Designing a minibinder against a deazaflavin-dependent oxidoreductase

The surface this binder covers combines exposed aromatic side chains, short strands and loops rich in glycine, serine and arginine. It belongs to a nitroreductase family deazaflavin-dependent oxidoreductase from Actinomycetota. All structures and effects on binding described here are computed predictions, not laboratory measurements.

Target sequence: MHQSGVSGDGAAWPAEALDAPFAYLTTTGRVSGRPHRIEIWFALDGQRVFLMSGGRDRSDWVKNLMVTPEATVEIAGVRRSGRAVVVGTESPDDALARRLLVSKYQRRDELRDWGVRSLPVVIEVG

Starting binder, 85 residues: MIELKISIEEFKEALKIFFIQEGLPNIPKEDLEEFYSKLEEEGEPIPLDILLKRLEEVVSKPGDEEYSEDYRERLREFVLKINEQ

This is the structural model for those sequences.
Amino acid sequence: MHQSGVSGDGAAWPAEALDAPFAYLTTTGRVSGRPHRIEIWFALDGQRVFLMSGGRDRSDWVKNLMVTPEATVEIAGVRRSGRAVVVGTESPDDALARRLLVSKYQRRDELRDWGVRSLPVVIEVG
Amino acid sequence: MIELKISIEEFKEALKIFFIQEGLPNIPKEDLEEFYSKLEEEGEPIPLDILLKRLEEVVSKPGDEEYSEDYRERLREFVLKINEQ
Repeated sequence: MHQSGVSGDGAAWPAEALDAPFAYLTTTGRVSGRPHRIEIWFALDGQRVFLMSGGRDRSDWVKNLMVTPEATVEIAGVRRSGRAVVVGTESPDDALARRLLVSKYQRRDELRDWGVRSLPVVIEVG
Repeated sequence: MIELKISIEEFKEALKIFFIQEGLPNIPKEDLEEFYSKLEEEGEPIPLDILLKRLEEVVSKPGDEEYSEDYRERLREFVLKINEQ
């Protein structure tokens, strides 16, 4: 009987992942080909992992994902592989990403600009 | 001259958030730790211009990607902003 919700099986994230303060995203370096692991804010929508980049497509992790969309996300010690999709402005996921991330990490007025200007990316796990 | 007006610990925390928000450069972990260690050894007060020069050197070291001047300008603006509040 397979256990769901833990490493590598495509199951839902465990409950403690919902409240985790950070995810760890591993992308493939677009020049080096090496793995690059970064700490990042995230929000969950089911199994999907929403991220946002204040540097938009100029940040390294977005540039890496635009070349190699496969990535690994680790949340609360659980590591899952997925594929990145840059969220277009016409997508309903654009407004969803901004709502989820701003509400999770809300700090007074500091997040208003970030929540508007950032580029959303979703990692589709499984 | 103008000095860092927040504690080194407050600066480190603020910088972590900035990197997360803006999409951090691929800075080797040991280089960032070395930068923090040197600040801690020197102790407060820290001249802001020295801090900025050292920080720019850390973020400009080769990883596997280059960063635009726009990113460096935002980093400088961020440091000046947290030093006001």

In the binder's first helix, K16 pairs with target E39, while I17, I20 and Q21 gather around target W41. Binder E22 lies against target G54 and G55 and forms a salt bridge with target R117. A later binder loop, including D64, E65 and Y67, meets target S32, R30 and D60. Each variant is made from and compared with the parent sequence, meaning the best design so far.

Problem. What do the binder mutations E22Y, D64Y and E65K do together?

Solution. Predicted binding is greatly reduced, and the binder cannot be placed reliably. The helix loses the carboxylate that pairs with target R117, while the loop puts a bulky ring near target S32 and a positive charge near target R30. Removing acids beside this arginine-rich surface is a plausible cause, though no single mutation can be blamed.

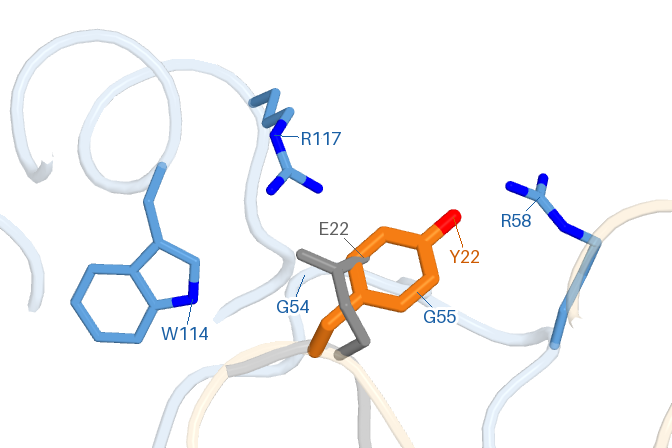
E22Y is laid onto the parent pose near target G54, G55 and R117, with the old side chain gray, the new one orange and target residues blue. Only one of the repeated predictions is pictured each time, with dashes for its possible hydrogen bonds; the text follows the consensus of the predictions, so the two can differ.

Problem. How does a variant with K16M, G23N and D64N fare?

Solution. It is a much poorer predicted binder, with no dependable placement. Methionine cannot keep the salt bridge to target E39, and D64N removes a charge beside target S32. Binder G23, in a loop skimming target S59, D60 and W61, may also need its small size, but these effects cannot be separated.

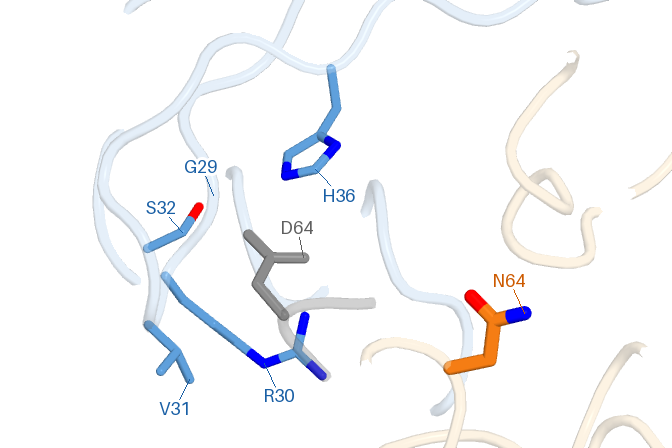
D64N is laid onto the parent pose near target R30, V31 and S32.

Problem. What happens with D64T alone?

Solution. Predicted affinity is lower. Threonine gives up the aspartate's contact with target S32, and the binder shifts. Binder E66 now reaches target G29 and S32, but binder N26 leaves target H36 and binder Y67 leaves target D60, apparently an unfavorable exchange.

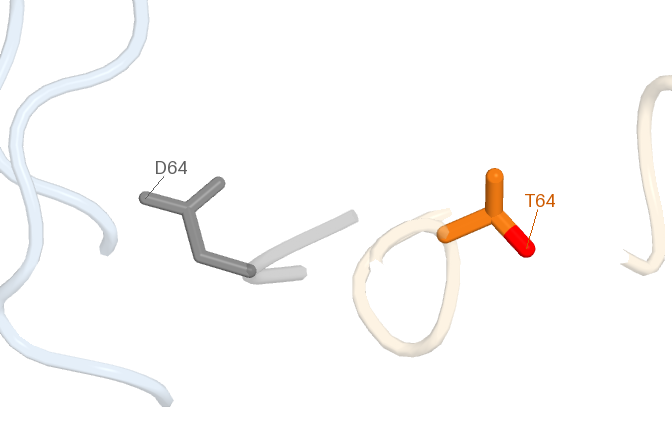
D64T is shown with the old binder laid onto the new pose.

Problem. What follows from combining P25A, E66L and D70N?

Solution. Predicted affinity is far lower, and the binding position becomes uncertain. Binder P25 and E66 are loop residues that only graze the target, whereas D70, in the fourth helix, forms a salt bridge with target R58. Losing that charge pair or altering the loops could each contribute.

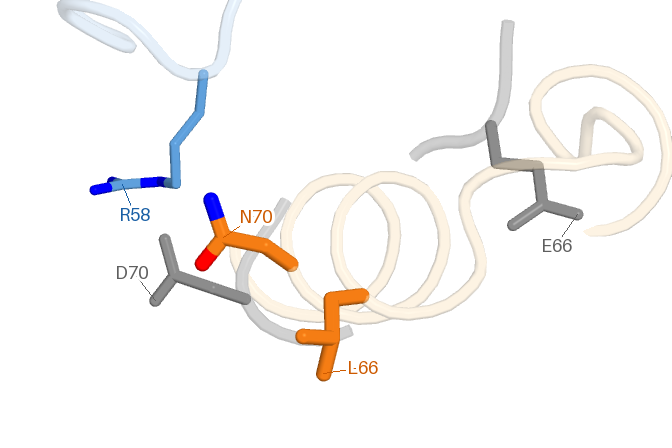
D70N and E66L are laid onto the parent pose, with target R58 drawn.

Problem. How do I2K, K16R and E66D affect the design?

Solution. Predicted binding is improved, and this variant becomes the parent sequence. Binder position 2 stays off the interface, and R16 keeps the lysine's contacts with target F22 and E39. The main change is at binder position 66. Where glutamate only brushes the surface, aspartate nestles against target G29, S32 and H36, hydrogen bonding to the backbone of R30, V31 and S32 and to the side chains of S32 and H36.

Binder E65 also settles against target V31 and S32, although binder N26 loses target H36. A short carboxylate suits a loop lined with backbone amides, so E66D is the likeliest contributor, though it is not tested alone.

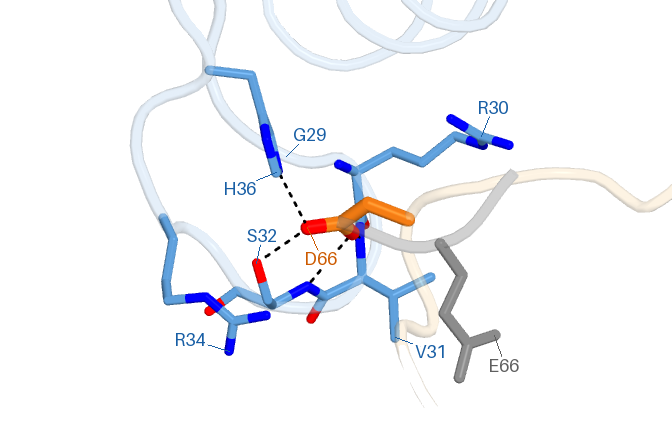
E66D is shown near target G29, R30, V31, S32 and H36, with the old binder laid onto the new pose.

Problem. What is the effect of I20L with V58L?

Solution. Predicted affinity is much higher, and both mutations pass into the parent sequence. Binder position 58, in the third helix, has no lasting target contact before or after. In the first helix, L20 keeps target F22, E39 and W41, releases I40 and adds a backbone-to-backbone hydrogen bond with W41.

Nearby, binder E22 gains hydrogen bonds with target G54, W61 and W114, while binder Q21 loses its bonds to G54 and W114 and binder R16 leaves target F22. Leucine branches farther from the backbone than isoleucine, which may let the helix seat differently. An internal contribution from V58L remains possible.

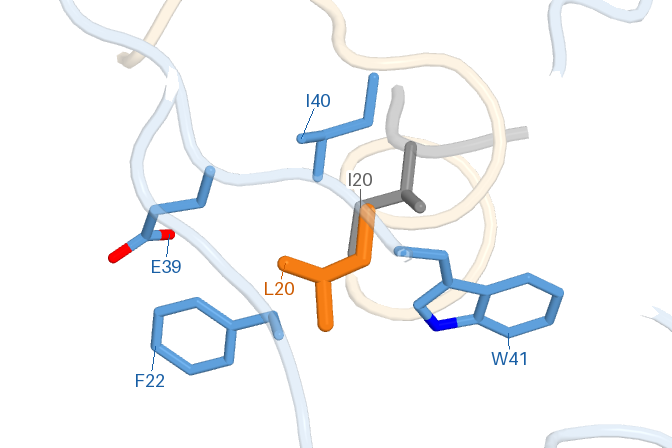
I20L is shown beside target F22, E39, I40 and W41.

Problem. What does the loop mutation Y67N do?

Solution. Predicted binding is sharply reduced. The tyrosine rests against target H36 and hydrogen bonds to it, whereas asparagine only skims target D60. Binder E22 trades its bond to target W114 for a salt bridge with R117, and binder R74 approaches the like charge of target R58. These changes do not establish why the penalty is so large.

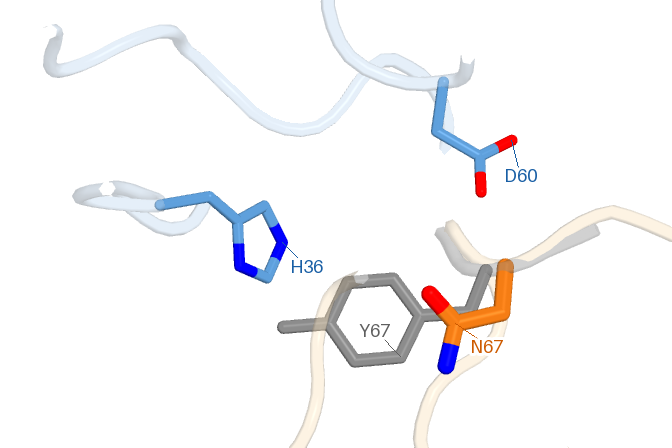
Y67N is shown with target H36 and D60.

Problem. How does E73Y, in the fourth helix, compare with the parent sequence?

Solution. Predicted binding is essentially unchanged. Neither side chain holds a steady contact with the target, which probably explains the tolerance for such different chemistry. The mutation is not kept.

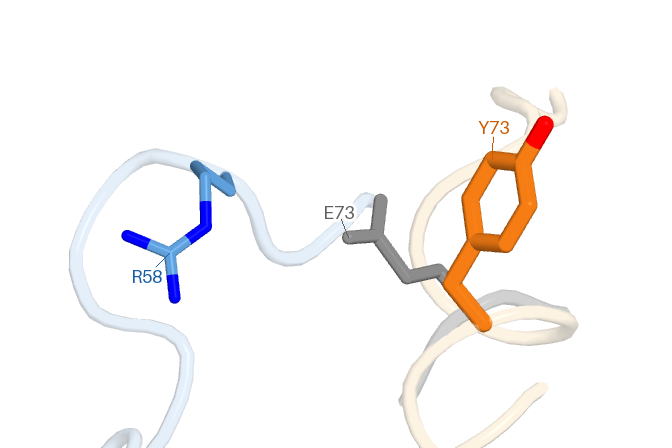
E73Y is shown with target R58.

Problem. What happens when L20I accompanies D66Q?

Solution. The variant is a far poorer predicted binder. Isoleucine loses the backbone bond to target W41, and the longer, neutral glutamine abandons the network around target S32 and H36. The binder shifts, and its E22 loses bonds to target G54, W61 and W114. Both the helix and the loop are disturbed, so either may be responsible.

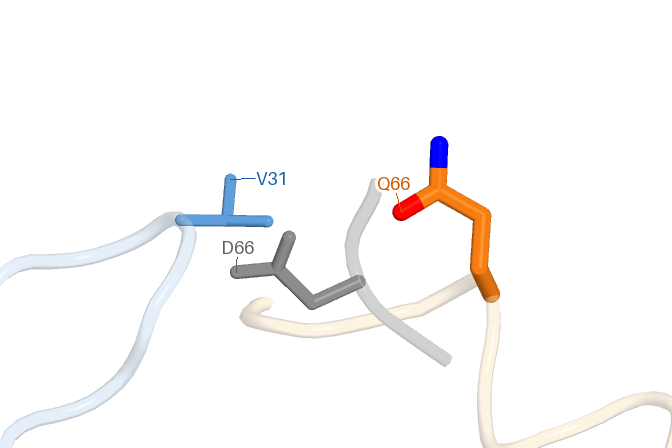
D66Q is shown near target V31, with the old binder laid onto the new pose.

Problem. What happens when L20I accompanies Y67F?

Solution. Predicted affinity is much lower. Isoleucine again lacks the backbone bond to target W41, and binder E22 loses bonds to target G54, G55 and W61. Phenylalanine, lacking the hydroxyl, leaves target H36. The recurring pattern suggests that leucine seats the helix better, although Y67F may share the cost.

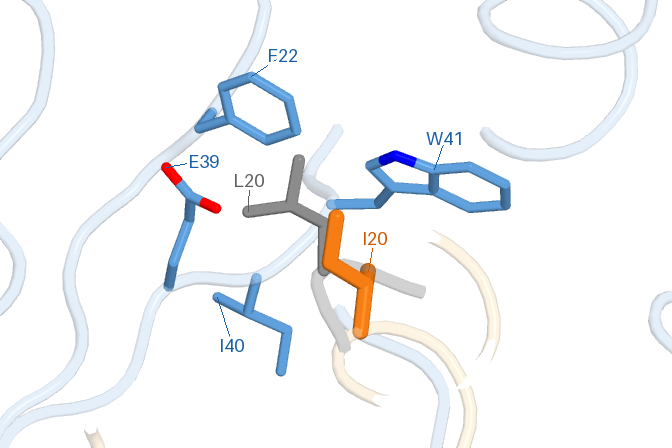
L20I is shown beside target F22, E39, I40 and W41.

Problem. How does the pair E22H and D66G fare?

Solution. Predicted binding is greatly reduced, and no trustworthy arrangement emerges. In the parent sequence, both acids hydrogen bond to the backbone of target loops, E22 at G54 and G55 and D66 at R30 through S32. Histidine differs in shape and charge, and glycine has no side chain, so both attachments are probably compromised.

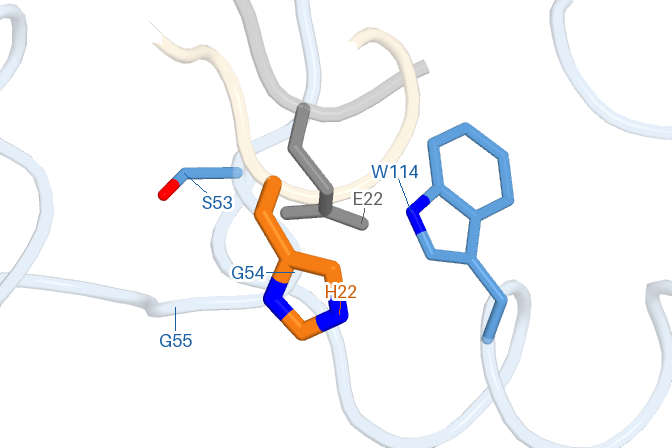
E22H is shown with target S53, G54, G55 and W114.

Problem. What is the effect of L24I, in the loop after the first helix?

Solution. Predicted affinity is far lower. Both side chains make only glancing contact with target I38, and elsewhere binder E22 exchanges its bond to target W114 for a salt bridge with R117. The contacts do not explain a loss this large.

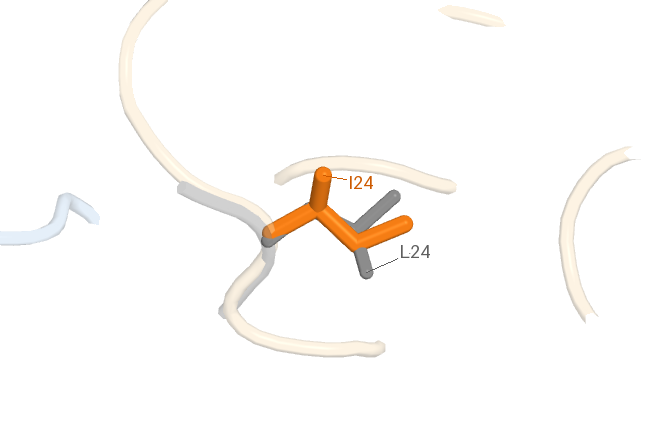
L24I is shown in close-up.

Problem. What do E65A and E73L do together?

Solution. Predicted binding stays about the same, and neither mutation is kept. Alanine still touches target V31 but gives up the glutamate's contact with S32 and salt bridge with R34, while binder position 73 remains off the interface. That salt bridge appears dispensable, as exposed charge pairs often are.

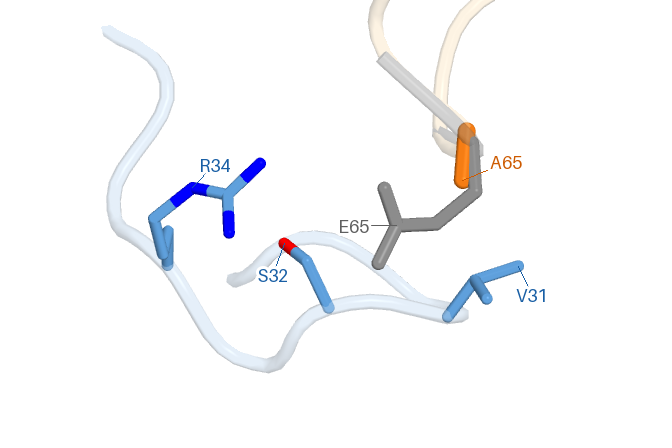
E65A is shown beside target V31, S32 and R34.

Problem. How does the design respond to D66M with Y71R?

Solution. It becomes a much poorer predicted binder. Methionine cannot reproduce the aspartate's hydrogen bonds and disengages from the target loop. In the fourth helix, R71 forms a salt bridge with target D60, which the tyrosine only grazes. That gain seems too small to compensate, especially as binder L20 and E22 also lose bonds to target W41, G54 and W114.

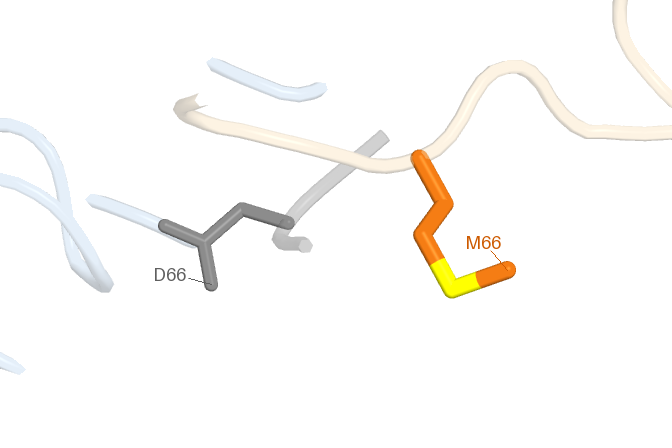
D66M is shown with the old binder laid onto the new pose.

Problem. What results from E22L and D66N?

Solution. Predicted affinity is much lower, with no reliable binding position. Leucine's side chain cannot hydrogen bond to target G54, G55 or W114. Asparagine preserves the aspartate's size but removes its charge beside target S32 and H36. Charge may matter there, but the accompanying mutation prevents a firm conclusion.

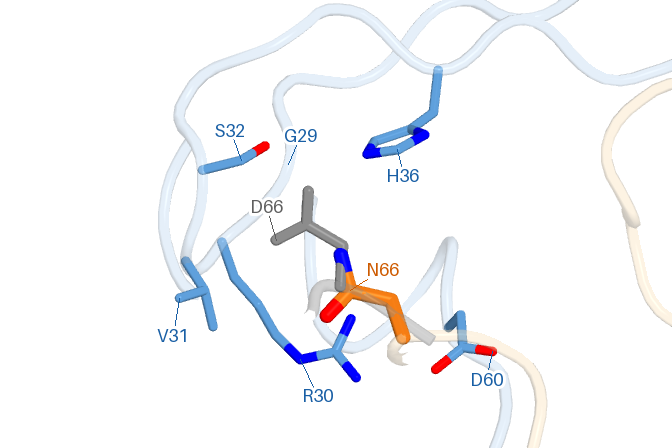
D66N is laid onto the parent pose near target R30, V31, S32 and H36.

Problem. How does a variant with E22M, E65R and Y71W compare?

Solution. Predicted binding is strongly reduced. Methionine lies against target G54 without the glutamate's hydrogen bonds, and binder R65 keeps target V31 but loses the pairing with R34. Binder W71 bonds to target D60 while binder S68 ceases to, and binder L20 loses its backbone bond to target W41. Since alanine is tolerated at position 65, E22M is a reasonable suspect, though charge reversal may carry its own cost.

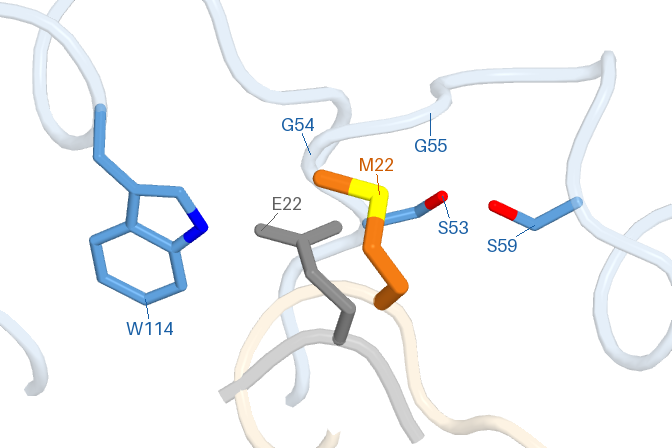
E22M is shown with target G54, G55, S59 and W114.

Problem. What is the effect of R16Y with E22D?

Solution. Predicted affinity is far lower. Tyrosine forfeits the salt bridge with target E39 and merely brushes F22. The shorter D22 keeps bonds to target G55 and W61 but swaps G54 and W114 for S53 and S59. Binder Q21 and L24 gain backbone bonds, yet target W41 loses its contact with binder I17 and its bond with binder L20. The new bonds apparently do not make up for the altered seating of the helix.

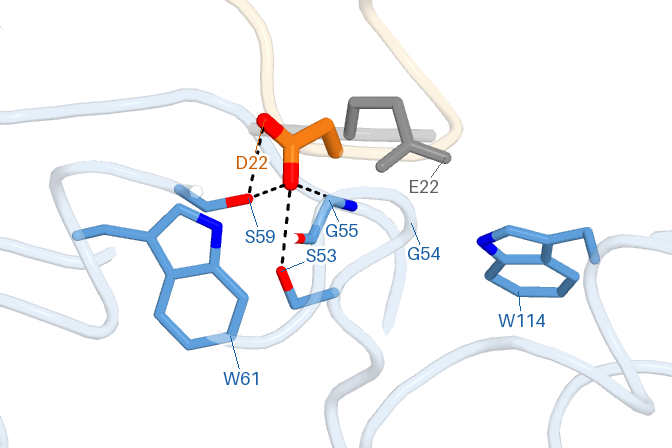
E22D is shown among target S53, G54, G55, S59, W61 and W114.

Problem. What follows from L20R, D66E and R74K?

Solution. This is a far poorer predicted binder, and its placement is unresolved. Arginine brings charge to the aromatic patch of target F22 and W41, and glutamate may be too long for the loop around target S32. Lysine may not reproduce the contacts of binder R74 with target G55 and S59. Their separate costs are unknown.

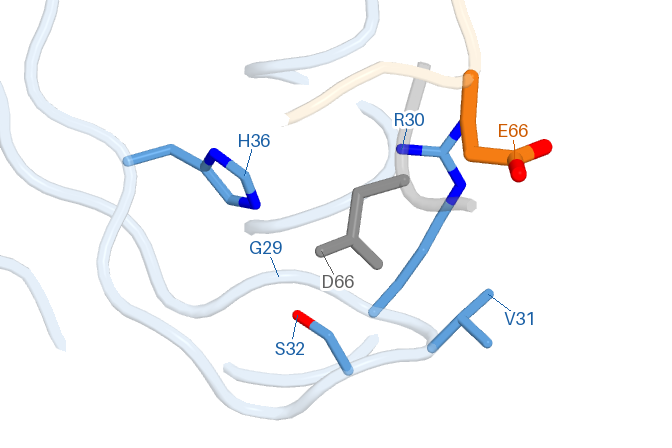
D66E is laid onto the parent pose near target G29, R30, V31, S32 and H36.

Problem. What does the loop mutation Y67Q do?

Solution. Predicted binding is improved, and the variant becomes the parent sequence. Glutamine gives up the tyrosine's contacts with target H36 and only skims R30 and D60. Binder E65 also leaves target S32, and binder R74 loses its bond to target S59. The contacts do not explain the gain, but they suggest that losing H36 cannot alone account for the Y67N result.

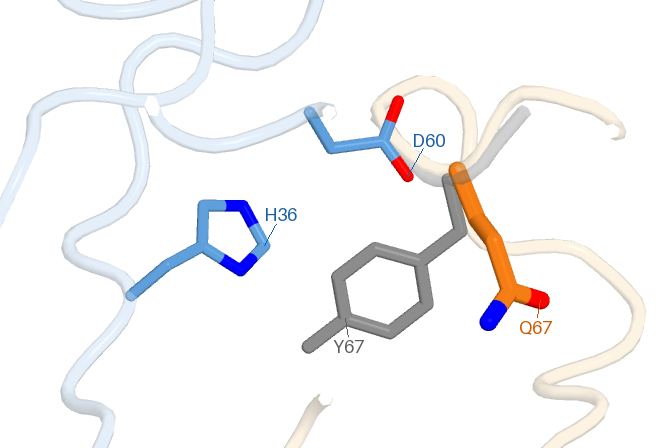
Y67Q is shown with target H36 and D60.

The best design overall carries I2K, K16R, I20L, V58L, E66D and Y67Q. It is a much better predicted binder than the start, with a confidently modelled interface.

Final sequence: MKELKISIEEFKEALRIFFLQEGLPNIPKEDLEEFYSKLEEEGEPIPLDILLKRLEELVSKPGDEDQSEDYRERLREFVLKINEQ

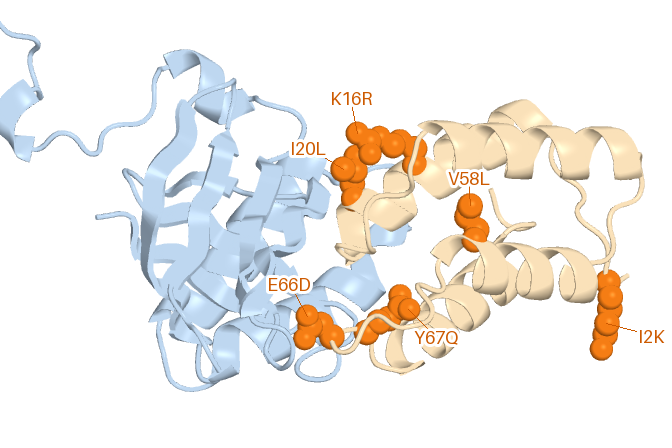
The final complex is shown with the target pale blue, the binder pale orange and side chains that differ from the start as orange spheres.

The predictions favor a binder that holds this target through a helix and a loop. On the helix, I17, L20 and Q21 cover target W41, with leucine apparently preferred over isoleucine at position 20. A positive side chain at binder position 16 pairs with target E39. Glutamate is favored at binder position 22, where it ends up paired with target R117 and bonded through its backbone to target W61.

In the binder loop, the predictions favor aspartate at position 66, a short acid that fits target R30 through S32 and H36. Glutamine does best among the residues tried at position 67, for unclear reasons. Binder S68 and D70 add polar contacts with target D60 and R58, respectively, while binder position 73 tolerates substitution and position 65 accepts alanine.

The predictions argue against replacing binder L20, E22 or D66, although every such variant also carries other mutations. They also disfavor L24I and Y67N, each costly on its own, so side-chain length and branching deserve care even where direct contact with the target is light.